Our target is a bacterial protein containing a domain like the C-terminal domain of activator of Hsp90 ATPase homologue 1/2. Its site combines a helical stretch with neighboring strands and loops, mixing nonpolar, polar and charged side chains.

Here is the target sequence: MDISKTYDLPFAASVVFAAWVSPRSVISPATRIEVDPRPGGKMRVFVDHPGGTDSTNGNFLEFVTNERLRYTWEWNNDGEETEITVDFGKTDIGTRIILTHIGFQKDTSRDMHDAGWDSYVAGLTELLQSSED

We start from this 91-residue minibinder: MKKLKKKIKKILKKSKKKIKKLLKESEDNKDEVEKEFLKLVFKLREVTGDNGGIYWGIYFKFRDDVTKGVDETFDKIYDLVVKSLEEKEKQ

Modelled complex:
């Protein structure tokens, strides 16, 4: 059960990469980000809502600045540790993101995350467009 | 808000009926119940127009509980959705 997605963004790879690992890139549904952007560093996303807080736990396994990320991803310490790989490829108009997300134990978990990636990239694009002004 | 709460109640009632039917037909329908639950989560997000985290939270909080106590689970979901809408209205 894998997710495989490609996105084309009209921003330089260095800009997209920096935003991806910035604790200031708070993109809905996230409400807070804690990230130590280095090999072995923690990557945590928090979703605060009236019912409580959901959060991720994960660490960077590969961290190649402006080129590649690979990190673990597990919601609420629930035992479904997944793994995200993101390649940031330079294009004539910006960046091509090649994203894979593996290790899902449930189809519903994979499907929820699949929809989540589209929303994340849309929000990232909006955030980066606003920053250029 | 009154009309939206009524619409949410109808959506929850319809989903709850489908899930109870699936569980009554066979306890092996757990995968189909999980898929119906995900459809409910996406429907609630669509109807409320809320791209916030409450629906993500509903999925993770209740996806395992929905087969264990359907009525109680759906009551809790309604309360959370309404609480989220009321908090948003007050901002």
């Amino acid at each position: 059960m894998d997710i495989s997605k490609t996105y084309d963004l009209p921003f330089a790879a260095s800009v997209v990469f920096a935003a991806w690992v910035s604790p200031r890139s708070v993109i809905s549904p996230a409400t807070r980000i804690e990230v130590d952007p280095r090999p072995g560093g923690k990557m945590r996303v928090f979703v605060d809502h009236p019912g409580g807080t959901d959060s991720t736990n994960g660490n960077f396994l590969e961290f190649v600045t402006n080129e590649r990320l690979r990190y673990t991803w597990e919601w609420n310490n629930d035992g479904e540790e997944t793994e995200i790989t993101v390649d940031f490829g330079k294009t004539d108009i910006g960046t091509r993101i090649i994203l894979t997300h593996i290790g899902f134990q449930k189809d519903t978990s994979r499907d929820m995350h699949d929809a989540g990636w589209d929303s994340y990239v849309a929000g990232l694009t909006e955030l980066l467009q606003s920053s250029e002004d | 808000m009154k009309k939206l709460k009524k619409k949410i109640k109808k959506i929850l009632k319809k989903s709850k009926k489908k899930i109870k039917k699936l569980l009554k037909e066979s306890e092996d329908n757990k995968d189909e119940v999980e898929k119906e639950f995900l459809k409910l989560v996406f429907k609630l997000r669509e109807v409320t127009g809320d791209n916030g985290g409450i629906y993500w939270g509903i999925y993770f909080k209740f996806r395992d509980d929905v087969t264990k106590g359907v009525d109680e689970t759906f009551d809790k979901i309604y309360d959370l959705v309404v609480k989220s809408l009321e908090e948003k209205e007050k901002q």

None of these binders has been made or tested; the structures and the binding effects are all computed.

At the outset, the binder's second helix lays L38 and F42 against target M112, while its third brings W56, Y59 and F60 to the area around target W75 and M112. Binder E34 and D64 form salt bridges with target K106, and the fourth helix rests on target P50. Each variant is built on the best design so far, which we call the template.

## Variant 1

G57K with F60E seems to diminish predicted affinity sharply. Binder G57 sits just beside target H49 and D54, and F60 leans on target W75. The variant has no reliable bound position. Crowding by lysine or a charge replacing an aromatic ring could each be responsible.

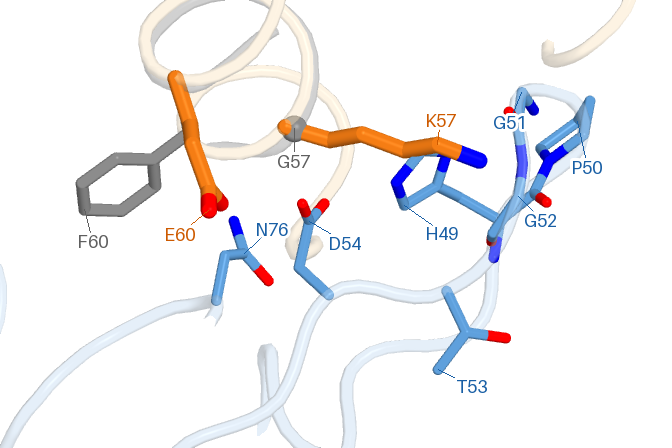
G57K and F60E overlaid on the earlier pose near target H49, D54 and N76, with old side chains gray, new ones orange and target residues blue. These views use one predicted model apiece and draw its polar contacts as dashes; the text goes by what most predictions agree on, which may be fewer bonds.

## Variant 2

For G57Y with Y59F, the prediction is a gain of affinity. Y57 reaches target H49 and G51, hydrogen bonding to the G51 backbone. F59 gives up tyrosine's hydrogen bonds but stays against target T108 and M112. Meanwhile, binder E34 gains a hydrogen bond to T108, and F60 shifts from target W75 to S109. The added ring plausibly fills unused space, though we cannot divide the credit. Both replacements enter the template.

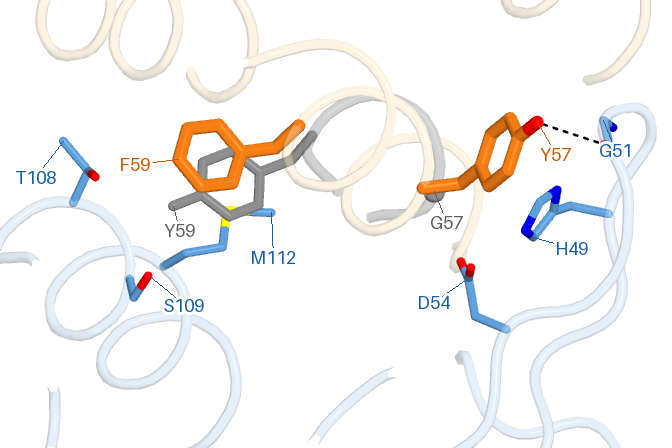
G57Y and Y59F with target H49, G51, T108 and M112.

## Variant 3

L38E with F60H leaves the modelled hold on the target far looser. In the template, both residues touch target M112; the variant finds no convincing placement. Burying a carboxylate beside methionine is probably costly, although histidine may contribute.

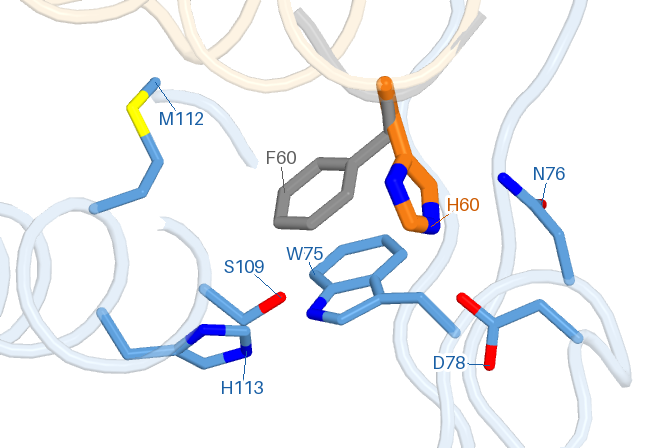
F60H overlaid on the earlier pose, with target W75, S109, M112 and H113.

## Variant 4

Against the template, I54V with S84G is predicted to be about equivalent. The smaller side chains lose their respective contacts with target H49 and P50, suggesting that these contacts are dispensable. We keep the template.

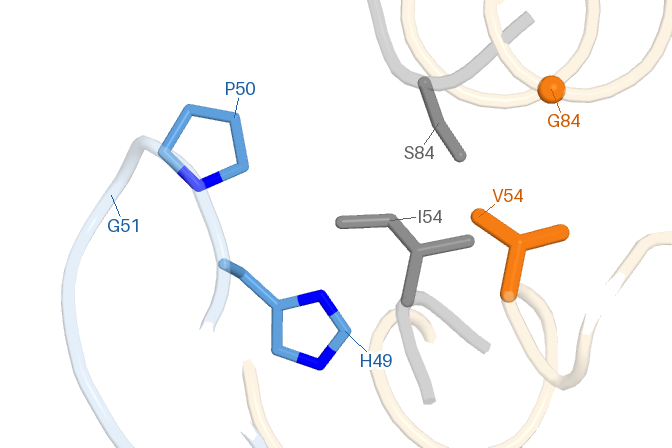
I54V and S84G beside target H49, P50 and G51.

## Variant 5

With E34M and Y55S, predicted recognition of the target is poorer. Methionine cannot maintain the salt bridge to target K106 or the hydrogen bond to T108, while position 55 only grazes target M112 either way. Binder F60 also slips from S109 and M112 toward W75. The lost polar bonds are a likely cause.

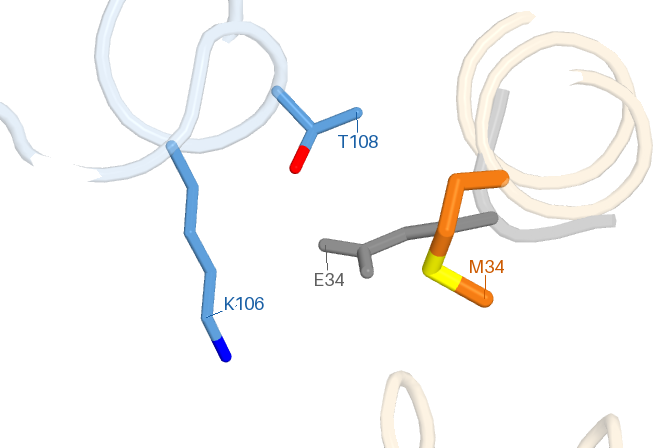
E34M with target K106 and T108.

## Variant 6

The Y55I and F60H variant is expected to engage the target less strongly than the template. I55 has no lasting contact, and H60 meets target W75 instead of S109, M112 and H113. The smaller, more polar ring may cover that patch poorly. Still, a bound pose survives, which casts suspicion on L38E in variant 3.

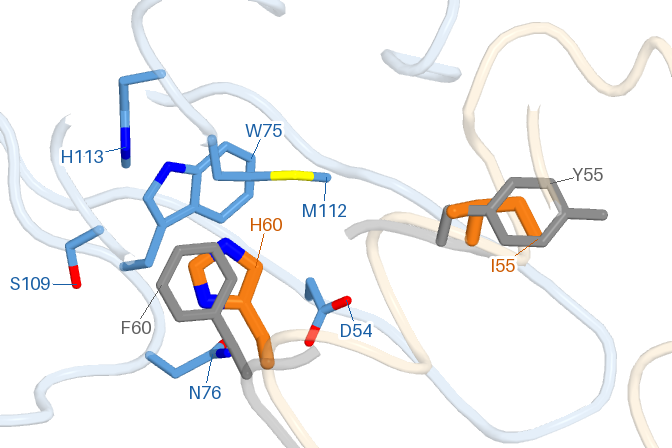
Y55I and F60H with target W75, S109, M112 and H113.

## Variant 7

F42Y with K83E appears to reduce computed affinity greatly. In the template, F42 lies against target M112 and A115, and K83 against P50. The variant cannot be placed with confidence. Perhaps the added hydroxyl suits this nonpolar patch badly, but the charge reversal could also matter.

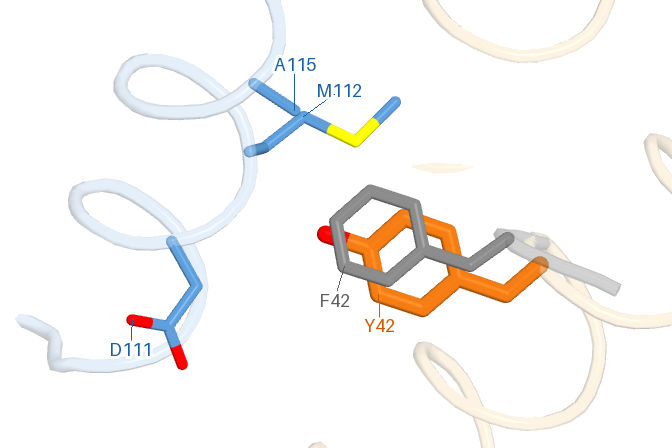
F42Y with target D111, M112 and A115.

## Variant 8

For N51D with F74I, we get essentially no change in predicted affinity. D51, in a binder loop, turns a glancing contact with target S28 into a hydrogen bond; position 74 has no stable contact before or after. The new bond may merely repay the cost of shedding water. Neither replacement is kept.

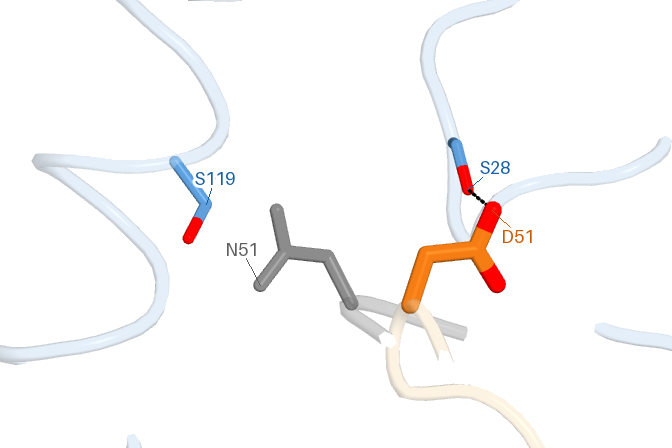
N51D with target S28 and S119.

## Variant 9

E34F with E87R loosens the predicted grip. F34 still touches target T108, and R87 settles against P50, but the K106 salt bridge and T108 hydrogen bond disappear. Binder L38 and F60 also lose packing on the target's helical stretch. Again, nonpolar bulk seems a poor substitute for glutamate.

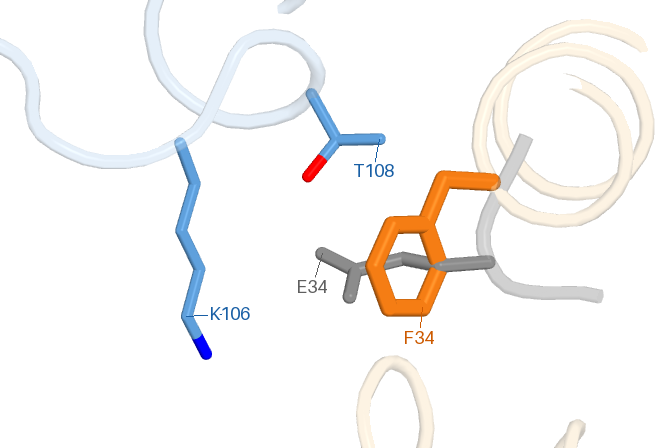
E34F with target K106 and T108.

## Variant 10

Compared with the template, F42Q with E87K is computed to bind worse. Q42 abandons target M112 and A115 and only brushes D111, while position 87 loses a marginal contact with P50. Losing the aromatic packing is the likelier explanation.

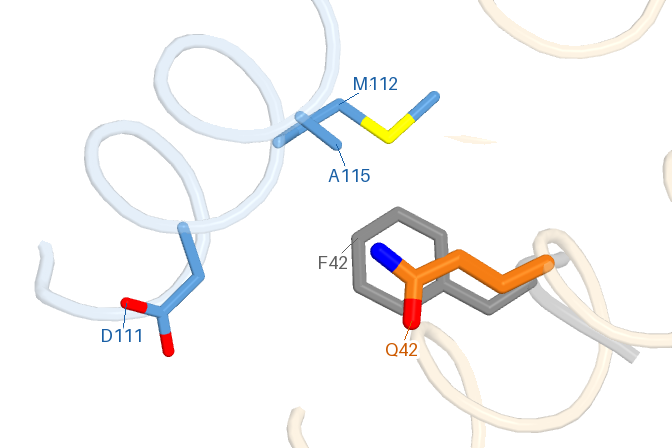
F42Q with target D111, M112 and A115.

## Variant 11

In the L38T and F60V variant, modelled recognition is far poorer, and no dependable complex emerges. Both original side chains cover target M112. Their shorter, beta-branched substitutes probably reach it less well, and are also less comfortable in helices.

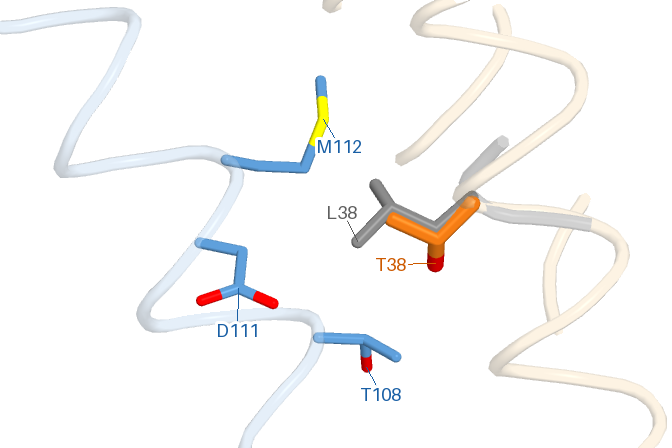
L38T with target T108, D111 and M112.

## Variant 12

The K35D and G52V variant is predicted to engage the target much less strongly, with its placement unresolved. In the template, K35 skims target T108, and G52 skims S28 and P29. These light contacts explain little, though valine may not fit where glycine does, and aspartate may weaken the helix.

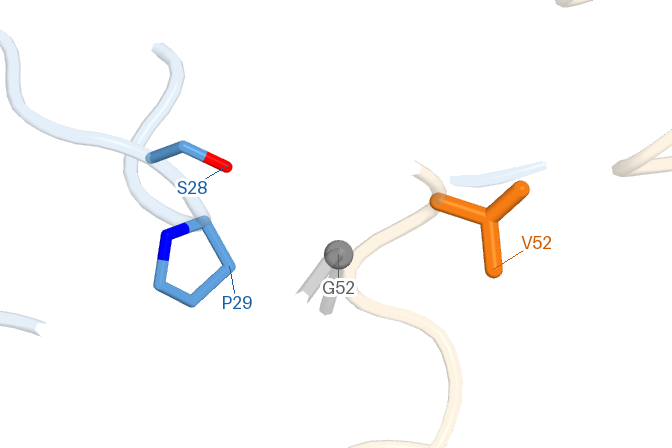
G52V overlaid on the earlier pose beside target S28 and P29.

## Variant 13

L38Q with N51Q seems to cut predicted affinity severely, leaving no trustworthy pose. L38 normally sits against target T108 and M112, whereas N51 makes only faint contacts and has already tolerated aspartate. That suggests, without isolating it, a need for nonpolar character at 38.

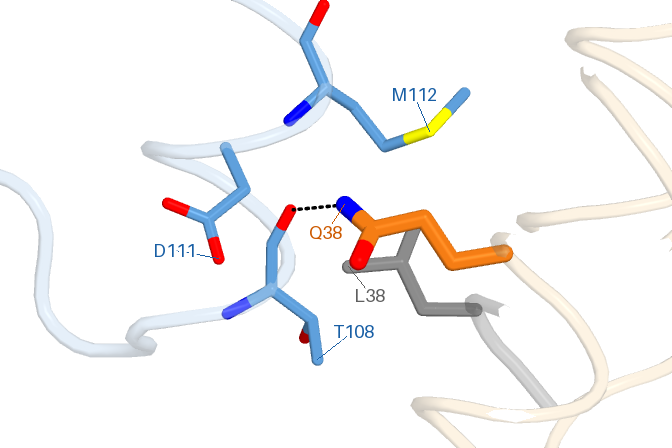
L38Q with target T108, D111 and M112.

## Variant 14

For G53T with Y57N, the predicted result is a large loss of affinity, and the binding geometry becomes uncertain. Threonine adds bulk where G53 approaches target P29, V47 and H49. Asparagine removes the ring lying against H49 and G51. Either could undo the fit.

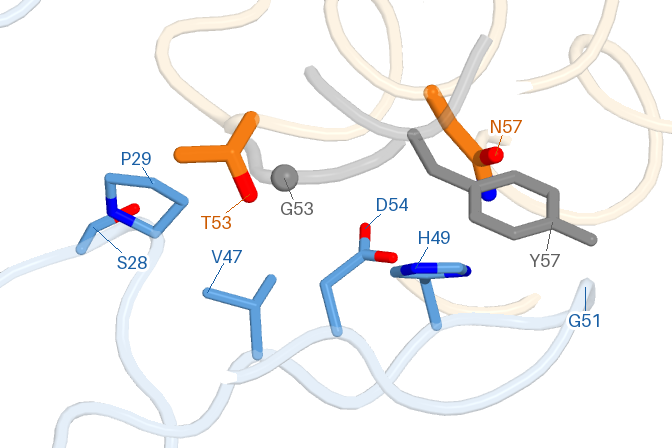
G53T and Y57N overlaid on the earlier pose, with target P29, V47, H49 and G51.

## Variant 15

E34Y with G53K makes the computed hold far weaker, with no credible bound arrangement. Earlier replacements of E34 sacrifice the bridge to target K106 yet preserve a pose. We might therefore suspect lysine crowding target P29 and V47.

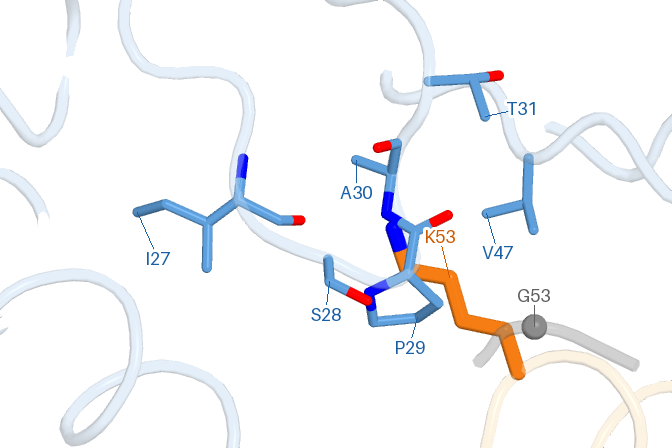
G53K overlaid on the earlier pose near target S28, P29 and V47.

## Variant 16

Set beside the template, Y57V with F60N comes out far worse in predicted binding. The rings facing target H49 and M112 are both gone, and the binder has no settled position. The smaller side chains presumably cannot cover the same surface.

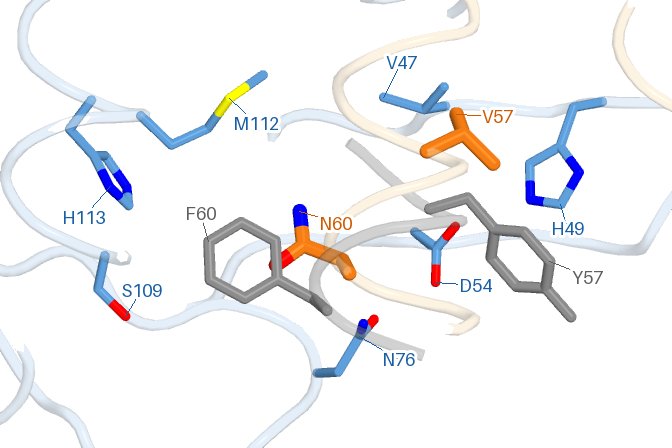
Y57V and F60N with target H49, D54, M112 and H113.

## Variant 17

With G49P and L80F, predicted recognition is greatly improved. Neither new residue touches the target consistently, so direct contacts do not explain this. Elsewhere, binder F42 gains target D111, and R45 gains packing and a backbone hydrogen bond at target A115, while Y57 loses packing against H49 and G51. Proline may stiffen the loop, or phenylalanine may adjust how the helices sit together. Both replacements are kept.

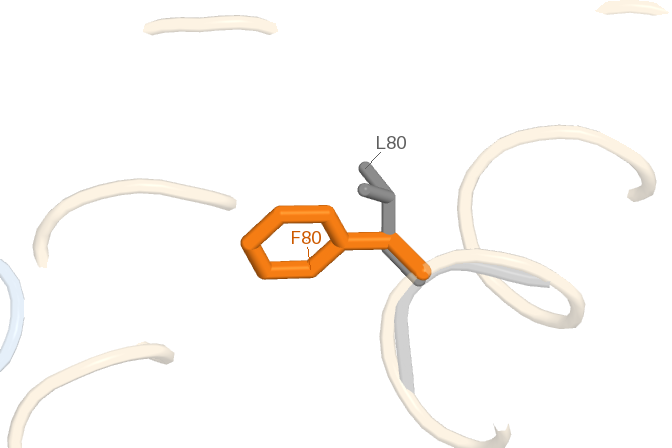
L80F with the old binder overlaid on the new pose, and no target residue near enough to draw.

## What the target asks for

The best design is variant 17, carrying G49P, G57Y, Y59F and L80F. It has a confidently modelled interface and is predicted to bind far better than our starting point.

Its sequence is: MKKLKKKIKKILKKSKKKIKKLLKESEDNKDEVEKEFLKLVFKLREVTPDNGGIYWYIFFKFRDDVTKGVDETFDKIYDFVVKSLEEKEKQ

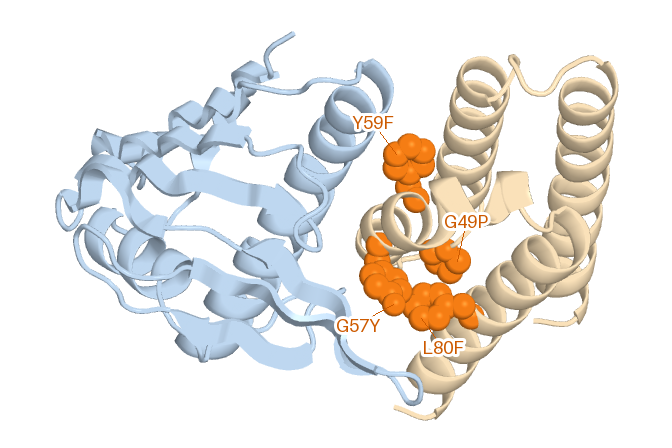
The final complex, with the target pale blue, the binder pale orange and side chains that differ from the start as orange spheres.

The predictions favor a nonpolar cover over target M112, supplied by binder L38, F42, W56, F59 and F60. W56, never replaced here, also reaches target W73 and W75 and hydrogen bonds to H113. Tyrosine suits position 57, where it finally lies against target P29, V47 and W75 and hydrogen bonds to H49 and D54.

Around that center, they favor complementary polar groups, particularly glutamate at 34 facing target K106 and T108. The final model also pairs binder K61 with target D54, R63 with D78 and E80, and R45 with A115 and S119, although no variant probes those positions. Proline at 49 and phenylalanine at 80 appear helpful as a pair.

Since every variant carries two replacements, the warnings remain inferences. The predictions favor keeping glycine at 52 and 53, and avoiding polar or shorter side chains at 38, 42 and 60, small ones at 57, and the loss of the negative charge at 34.